Designing a minibinder for a Pseudoalteromonas phage protein

The target is a phage protein from Pseudoalteromonas.

Target sequence: MADINKLVNNIKTIVKDNQIPLNKLMTPDFISSHTKYNDFDSLLAGGGFEITDEKQFNLFPSNDWEAYITRQTQFISWREMRMRAMVIYVGYQITLDD

Starting binder: DEEELDDLDFQKFFKKFLKAVLEGIEEVKKTDGDSEDARRRIRRLFRKIERRFMARARAEEEEELQ

Every structure and binding outcome here comes from computation rather than experiment.

Q: Say whether Ala38Asp and Glu61Gln, both in the binder's second helix, raise predicted binding.

A: They don't; it is flat, so the starting binder remains the working design, the one each mutant is built from and compared with. Gln61 keeps the glutamate's hydrogen bond to target Ser77 but, being neutral, loses its salt bridge to Arg79. Ala38 grazes target Ile4, while Asp38 finds no steady partner.

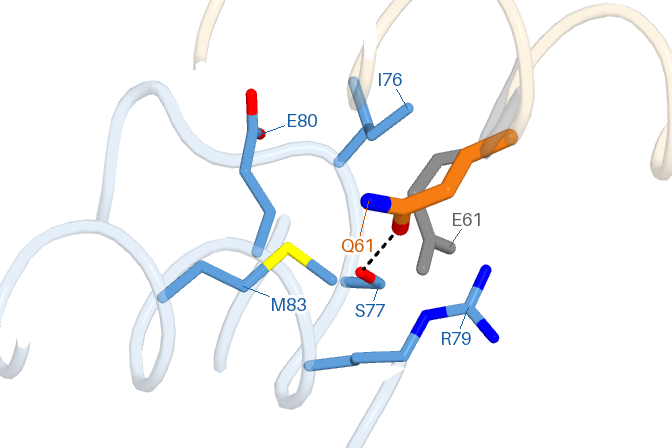
Glu61Gln near target Ile76, Ser77 and Arg79, with the old side chain gray, the new one orange and target residues blue. Here and below, any dashes link polar atoms that lie close in one sampled model; the description keeps to bonds found in a majority of the models.

Q: Will Asp6Phe, in the first helix, let the binder engage the target more strongly?

A: No, about as strongly in the model. The aspartate only brushes target Leu59, whereas the ring lies against Gln19, Leu25 and Met86. The added contact brings no clear benefit, and Asp6 stays.

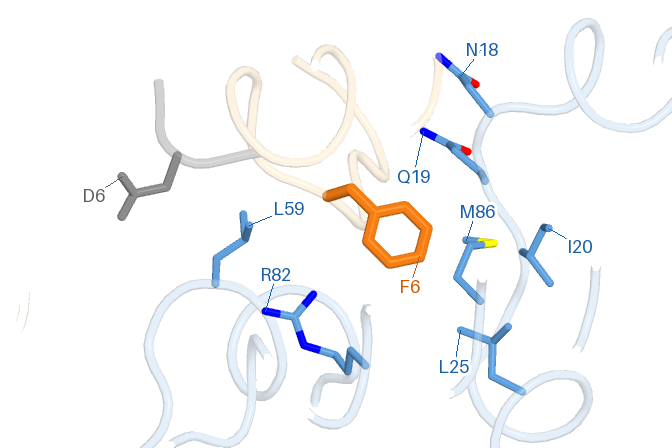
Asp6Phe near target Gln19, Leu25 and Met86, with the old binder laid onto the new pose.

Q: In what direction, if any, would Glu50Asp and Arg58Leu, in the second helix, move predicted binding?

A: Sharply downward, and both are dropped. Asp50 retains the salt bridge to target Arg84. Leu58 still touches target Glu80 but gives up the arginine's salt bridge to it, its hydrogen bond to the Gln74 backbone and its packing against Ile76. Losing Arg58 is the likelier cause, although the pair cannot be separated.

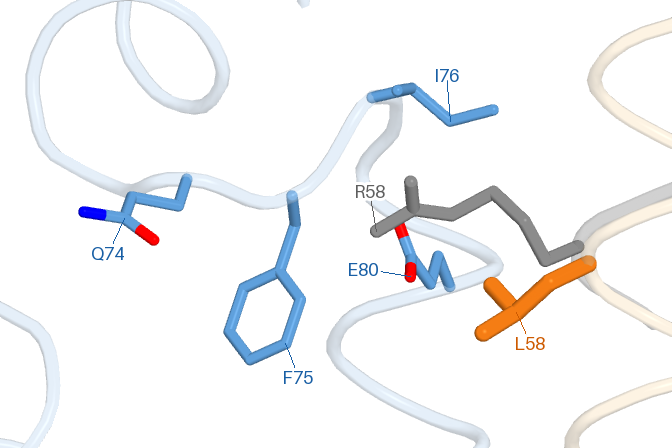
Arg58Leu beside target Gln74, Ile76 and Glu80.

Q: What consequence does Glu61Ile, in the second helix, have for binding?

A: Predicted binding becomes stronger, and this mutant is now the working design. Isoleucine gives up the polar bonds to target Ser77 and Arg79 and rests against Ile76 and Glu80. A nonpolar side chain plausibly suits Ile76, and it removes a negative charge near Glu80. The earlier glutamine also removed that charge, with no gain in its paired mutant, so nonpolar packing may matter more.

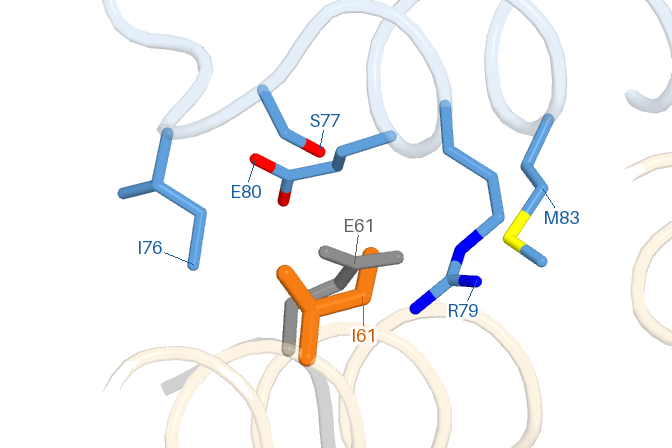
Glu61Ile among target Ile76, Ser77, Arg79 and Glu80.

Q: Is binding preserved, improved or reduced following Asp9Ala in the first helix and Ile42Val in the second?

A: Improved, by prediction, and both join Ile61 in the working design. Ala9 touches target Arg79 where the aspartate formed a salt bridge, and the shorter Val42 loosens its contact with target Ile4 and Leu7. Meanwhile, binder Asp6 and Phe10 settle against Arg79, and Asp6 pairs with target Arg82. That rearrangement may explain the gain, but neither replacement can be credited alone.

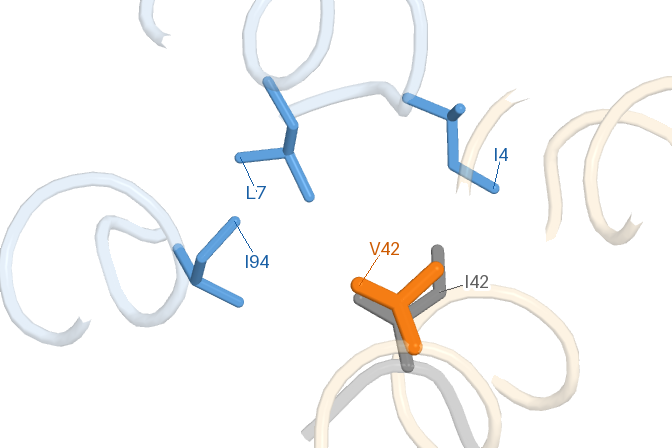
Ile42Val near target Ile4, Leu7 and Ile94.

Q: Say whether Val28Trp, in the first helix, raises predicted binding.

A: It doesn't; it lowers it, so Val28 stays. Tryptophan presses against target Ile4, which valine hardly reaches, but binder Val21 leaves target Ile11 and binder Asp34 leaves Asp3. The bulky ring may nudge its neighbours out of place.

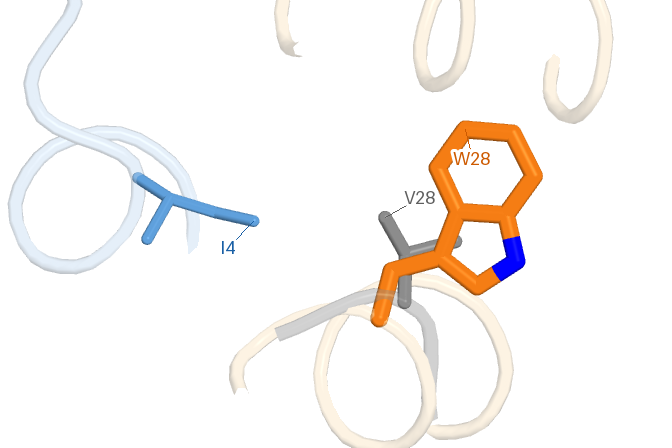
Val28Trp beside target Ile4.

Q: Will Phe13His, in the first helix, let the binder engage the target more strongly?

A: No, less strongly in the model, and it is set aside. Phenylalanine covers target Met83, Met86 and Val87, while histidine reaches only Met83. A smaller, more polar ring is probably a poorer match for this greasy patch.

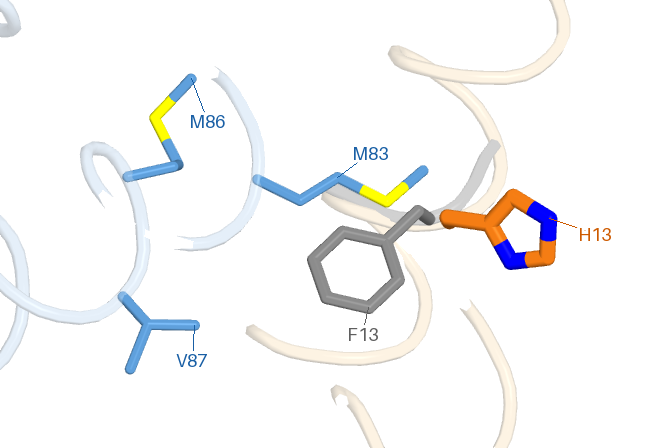
Phe13His against target Met83, Met86 and Val87.

Q: In what direction, if any, would Leu18Pro in the first helix and Glu50Ser in the second move predicted binding?

A: In neither direction, so the working design stands. Pro18 keeps target Ile14 but trades Val15 and Val90 for Met86. Ser50 loses the salt bridge to target Arg84, which therefore appears dispensable. Proline usually strains a helix, so its tolerance here deserves caution.

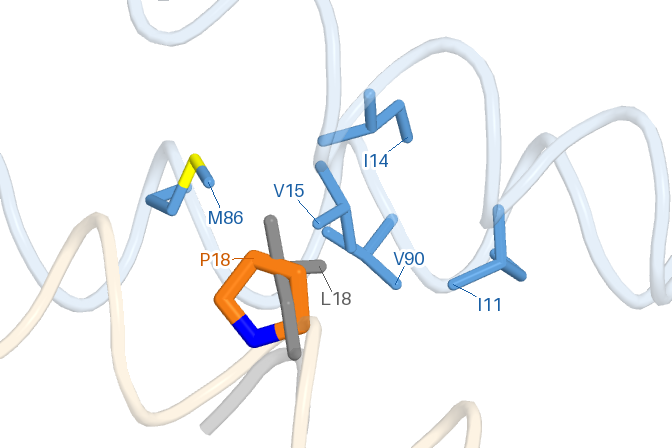
Leu18Pro near target Ile14, Val15, Met86 and Val90.

Q: What consequence does Glu63Lys, late in the second helix, have for binding?

A: Essentially none is predicted, and Glu63 stays. Neither side chain holds a steady contact with the target, which probably explains why reversing the charge matters so little.

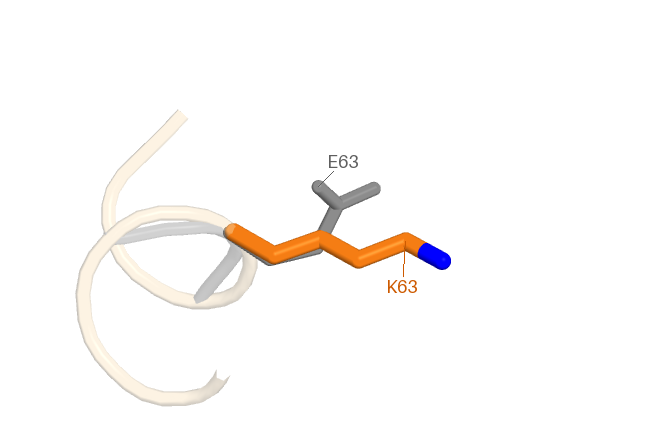
Glu63Lys, with no target residue close enough to draw.

Q: Is binding preserved, improved or reduced following Asp7Glu and Leu18Pro, both in the first helix?

A: Preserved, in the prediction, and neither is adopted. Glu7 maintains the salt bridge to target Arg82 while losing touch with Leu59. Pro18 again leans on target Ile14 and Met86, and binder Phe10 and Phe17 slip off Met86 at no evident net cost.

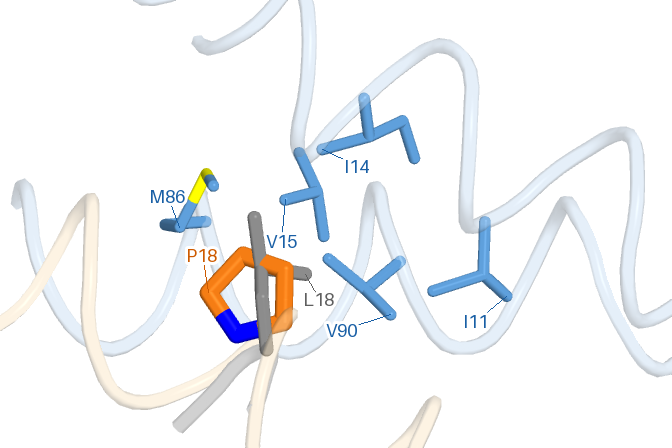
Leu18Pro near target Ile14, Val15 and Met86.

Q: Say whether Arg39Val and Ala57Val, in the second helix, raise predicted binding.

A: They don't; they lower it greatly and are discarded. Each valine keeps its predecessor's partner, target Ala2 for position 39 and Met83 for position 57. Farther off, binder Asp6 loses its salt bridges to target Arg79 and Arg82. Extra bulk against Met83 could shift the binder, but the local contacts do not settle the cause.

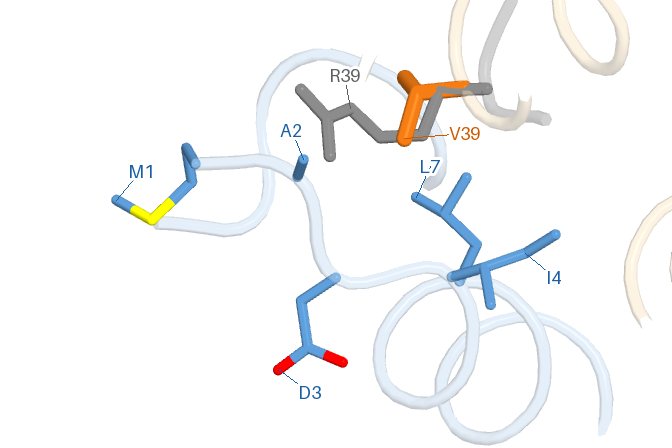
Arg39Val near target Met1, Ala2 and Ile4.

Q: Will Asp7Glu on its own let the binder engage the target more strongly?

A: No, modelled binding is about the same, and Asp7 remains. The longer acid again loses target Leu59 and keeps the salt bridge to Arg82, so either acid seems to serve.

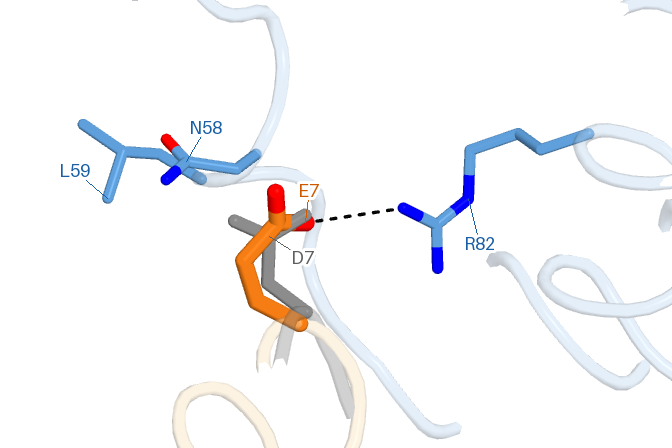
Asp7Glu near target Leu59 and Arg82.

Q: In what direction, if any, would Phe14Ser, in the first helix, move predicted binding?

A: It stays put, and so does the working design. The ring touches target Ile14, Asn18, Ile20 and Met86, whereas serine retains only Met86. Binder Leu18 moves onto Met86, but the contacts do not really explain why so large a loss is tolerated.

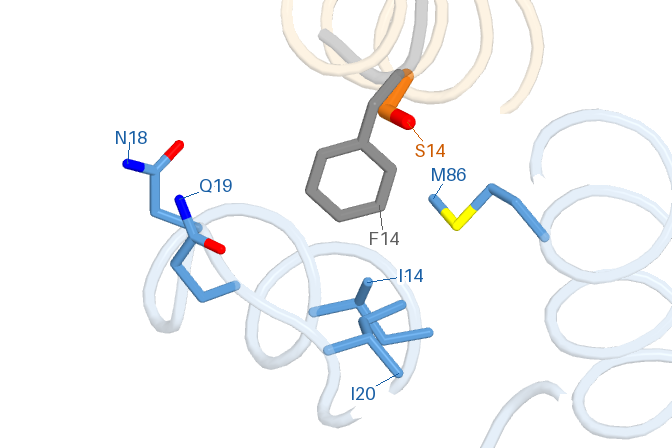
Phe14Ser near target Ile14, Asn18, Ile20 and Met86.

Q: What consequence does Glu36Ala, early in the second helix, have for binding?

A: Predicted binding is practically unchanged, and Glu36 is kept. Neither residue has a lasting target partner. A salt bridge appears between binder Arg43 and target Asp98, without a detectable benefit.

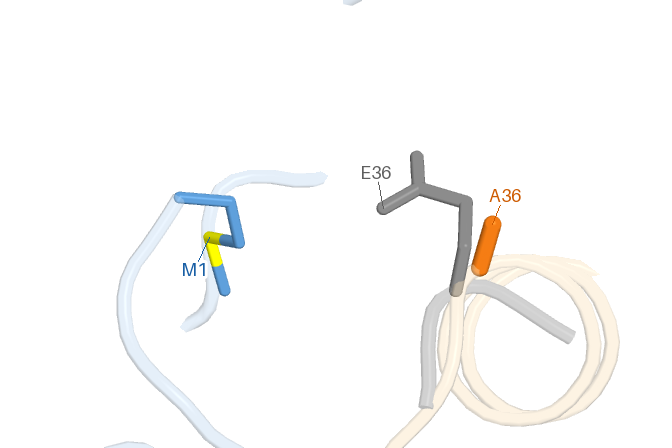
Glu36Ala near target Met1.

Q: Is binding preserved, improved or reduced following Phe10Gln and Phe17Trp, in the first helix?

A: Greatly reduced, by prediction, so both phenylalanines stay. Gln10 keeps target Arg79 and Met83 but loses Arg82 and Met86. Trp17 keeps target Val87 and Val90 but also leaves Met86, and binder Asp6 and Asp7 both lose their salt bridges to Arg82. Nonpolar packing and the adjoining charge pairs seem to fail together, though either replacement could be responsible.

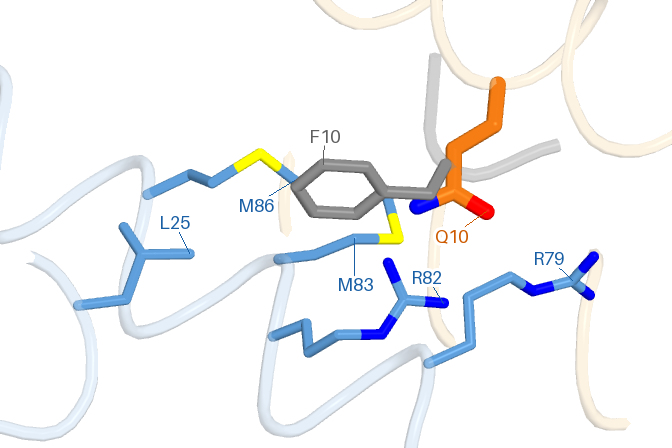
Phe10Gln among target Arg79, Arg82, Met83 and Met86.

Q: Say whether Leu18Ile, in the first helix, raises predicted binding.

A: It doesn't; binding is level, and Leu18 remains. Isoleucine holds target Val15 and Val90 and exchanges Ile14 for Ile11. Together with the proline mutants, this suggests a patch that accepts several nonpolar shapes.

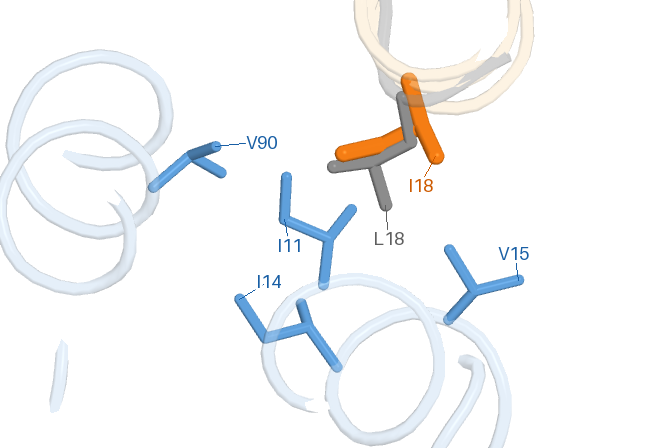
Leu18Ile near target Ile11, Ile14, Val15 and Val90.

Q: Will Phe13Leu, in the first helix, let the binder engage the target more strongly?

A: No, predicted binding weakens, and Phe13 is retained. Leucine makes no steady contact with target Met83, Met86 or Val87, and binder Asp6 loses its salt bridges to target Arg79 and Arg82. Since histidine also falls short, the site seems to need both the reach and the nonpolar face of phenylalanine.

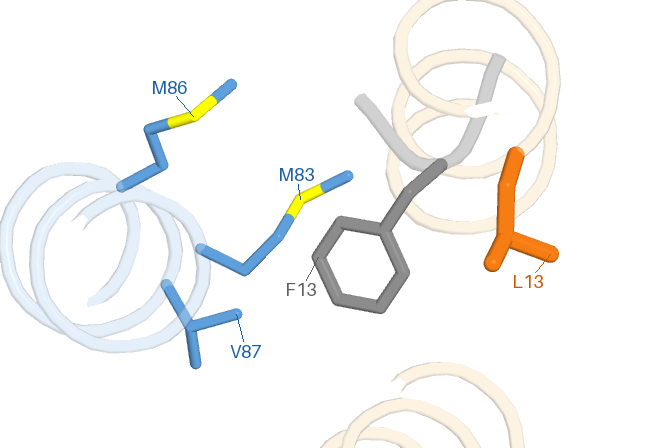
Phe13Leu near target Met83, Met86 and Val87.

Q: In what direction, if any, would Arg39Ile, in the second helix, move predicted binding?

A: It holds steady, and Arg39 stays. Isoleucine keeps target Ala2 and adds Ile4. The arginine thus looks dispensable, which casts suspicion on Ala57Val in the earlier pair without proving it responsible.

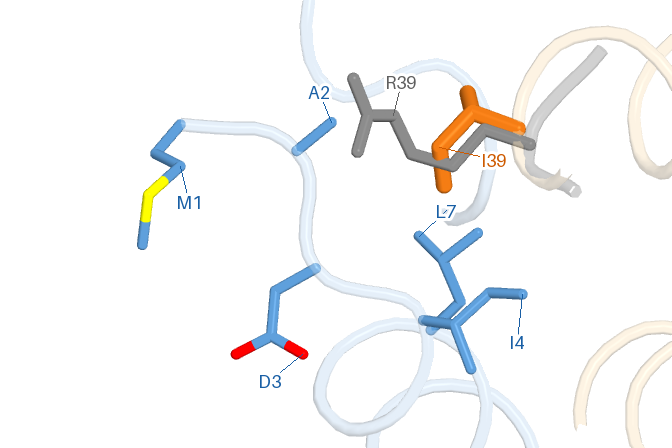
Arg39Ile near target Ala2 and Ile4.

The best design overall carries Asp9Ala, Ile42Val and Glu61Ile. It is predicted to bind better than the starting binder, with a confidently modelled interface.

Final sequence: DEEELDDLAFQKFFKKFLKAVLEGIEEVKKTDGDSEDARRRVRRLFRKIERRFMARARAEIEEELQ

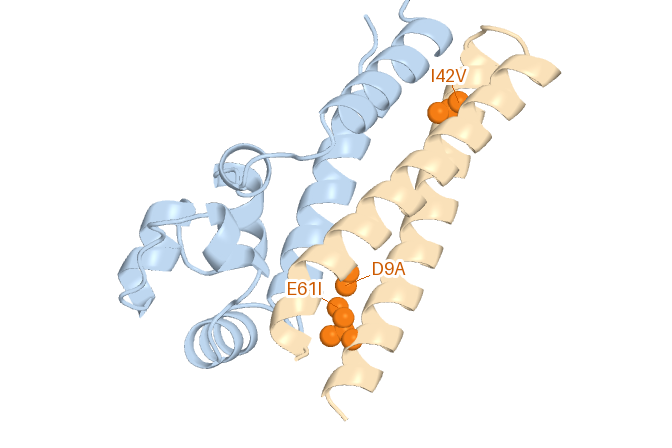
The final complex, with the target pale blue, the binder pale orange and the side chains that differ from the start as orange spheres.

What the predictions favor is nonpolar coverage of target Met83, Met86, Val87 and Val90, with complementary charges alongside. The case is clearest for phenylalanine at binder position 13, while Phe10 and Phe17 are supported only as a pair. Binder position 61 favors isoleucine against target Ile76, and Ala9 and Val42 help when introduced together. Acids at binder positions 6 and 7, facing target Arg79 and Arg82, and Arg58, facing target Glu80, look worth keeping.

The predictions leave latitude at binder positions 14, 18, 36 and 63, and for isoleucine at 39. They argue against histidine or leucine at 13, tryptophan at 28 and, less certainly, leucine at 58 or valine at 57. Fit appears to count for more on this target than simply adding contact.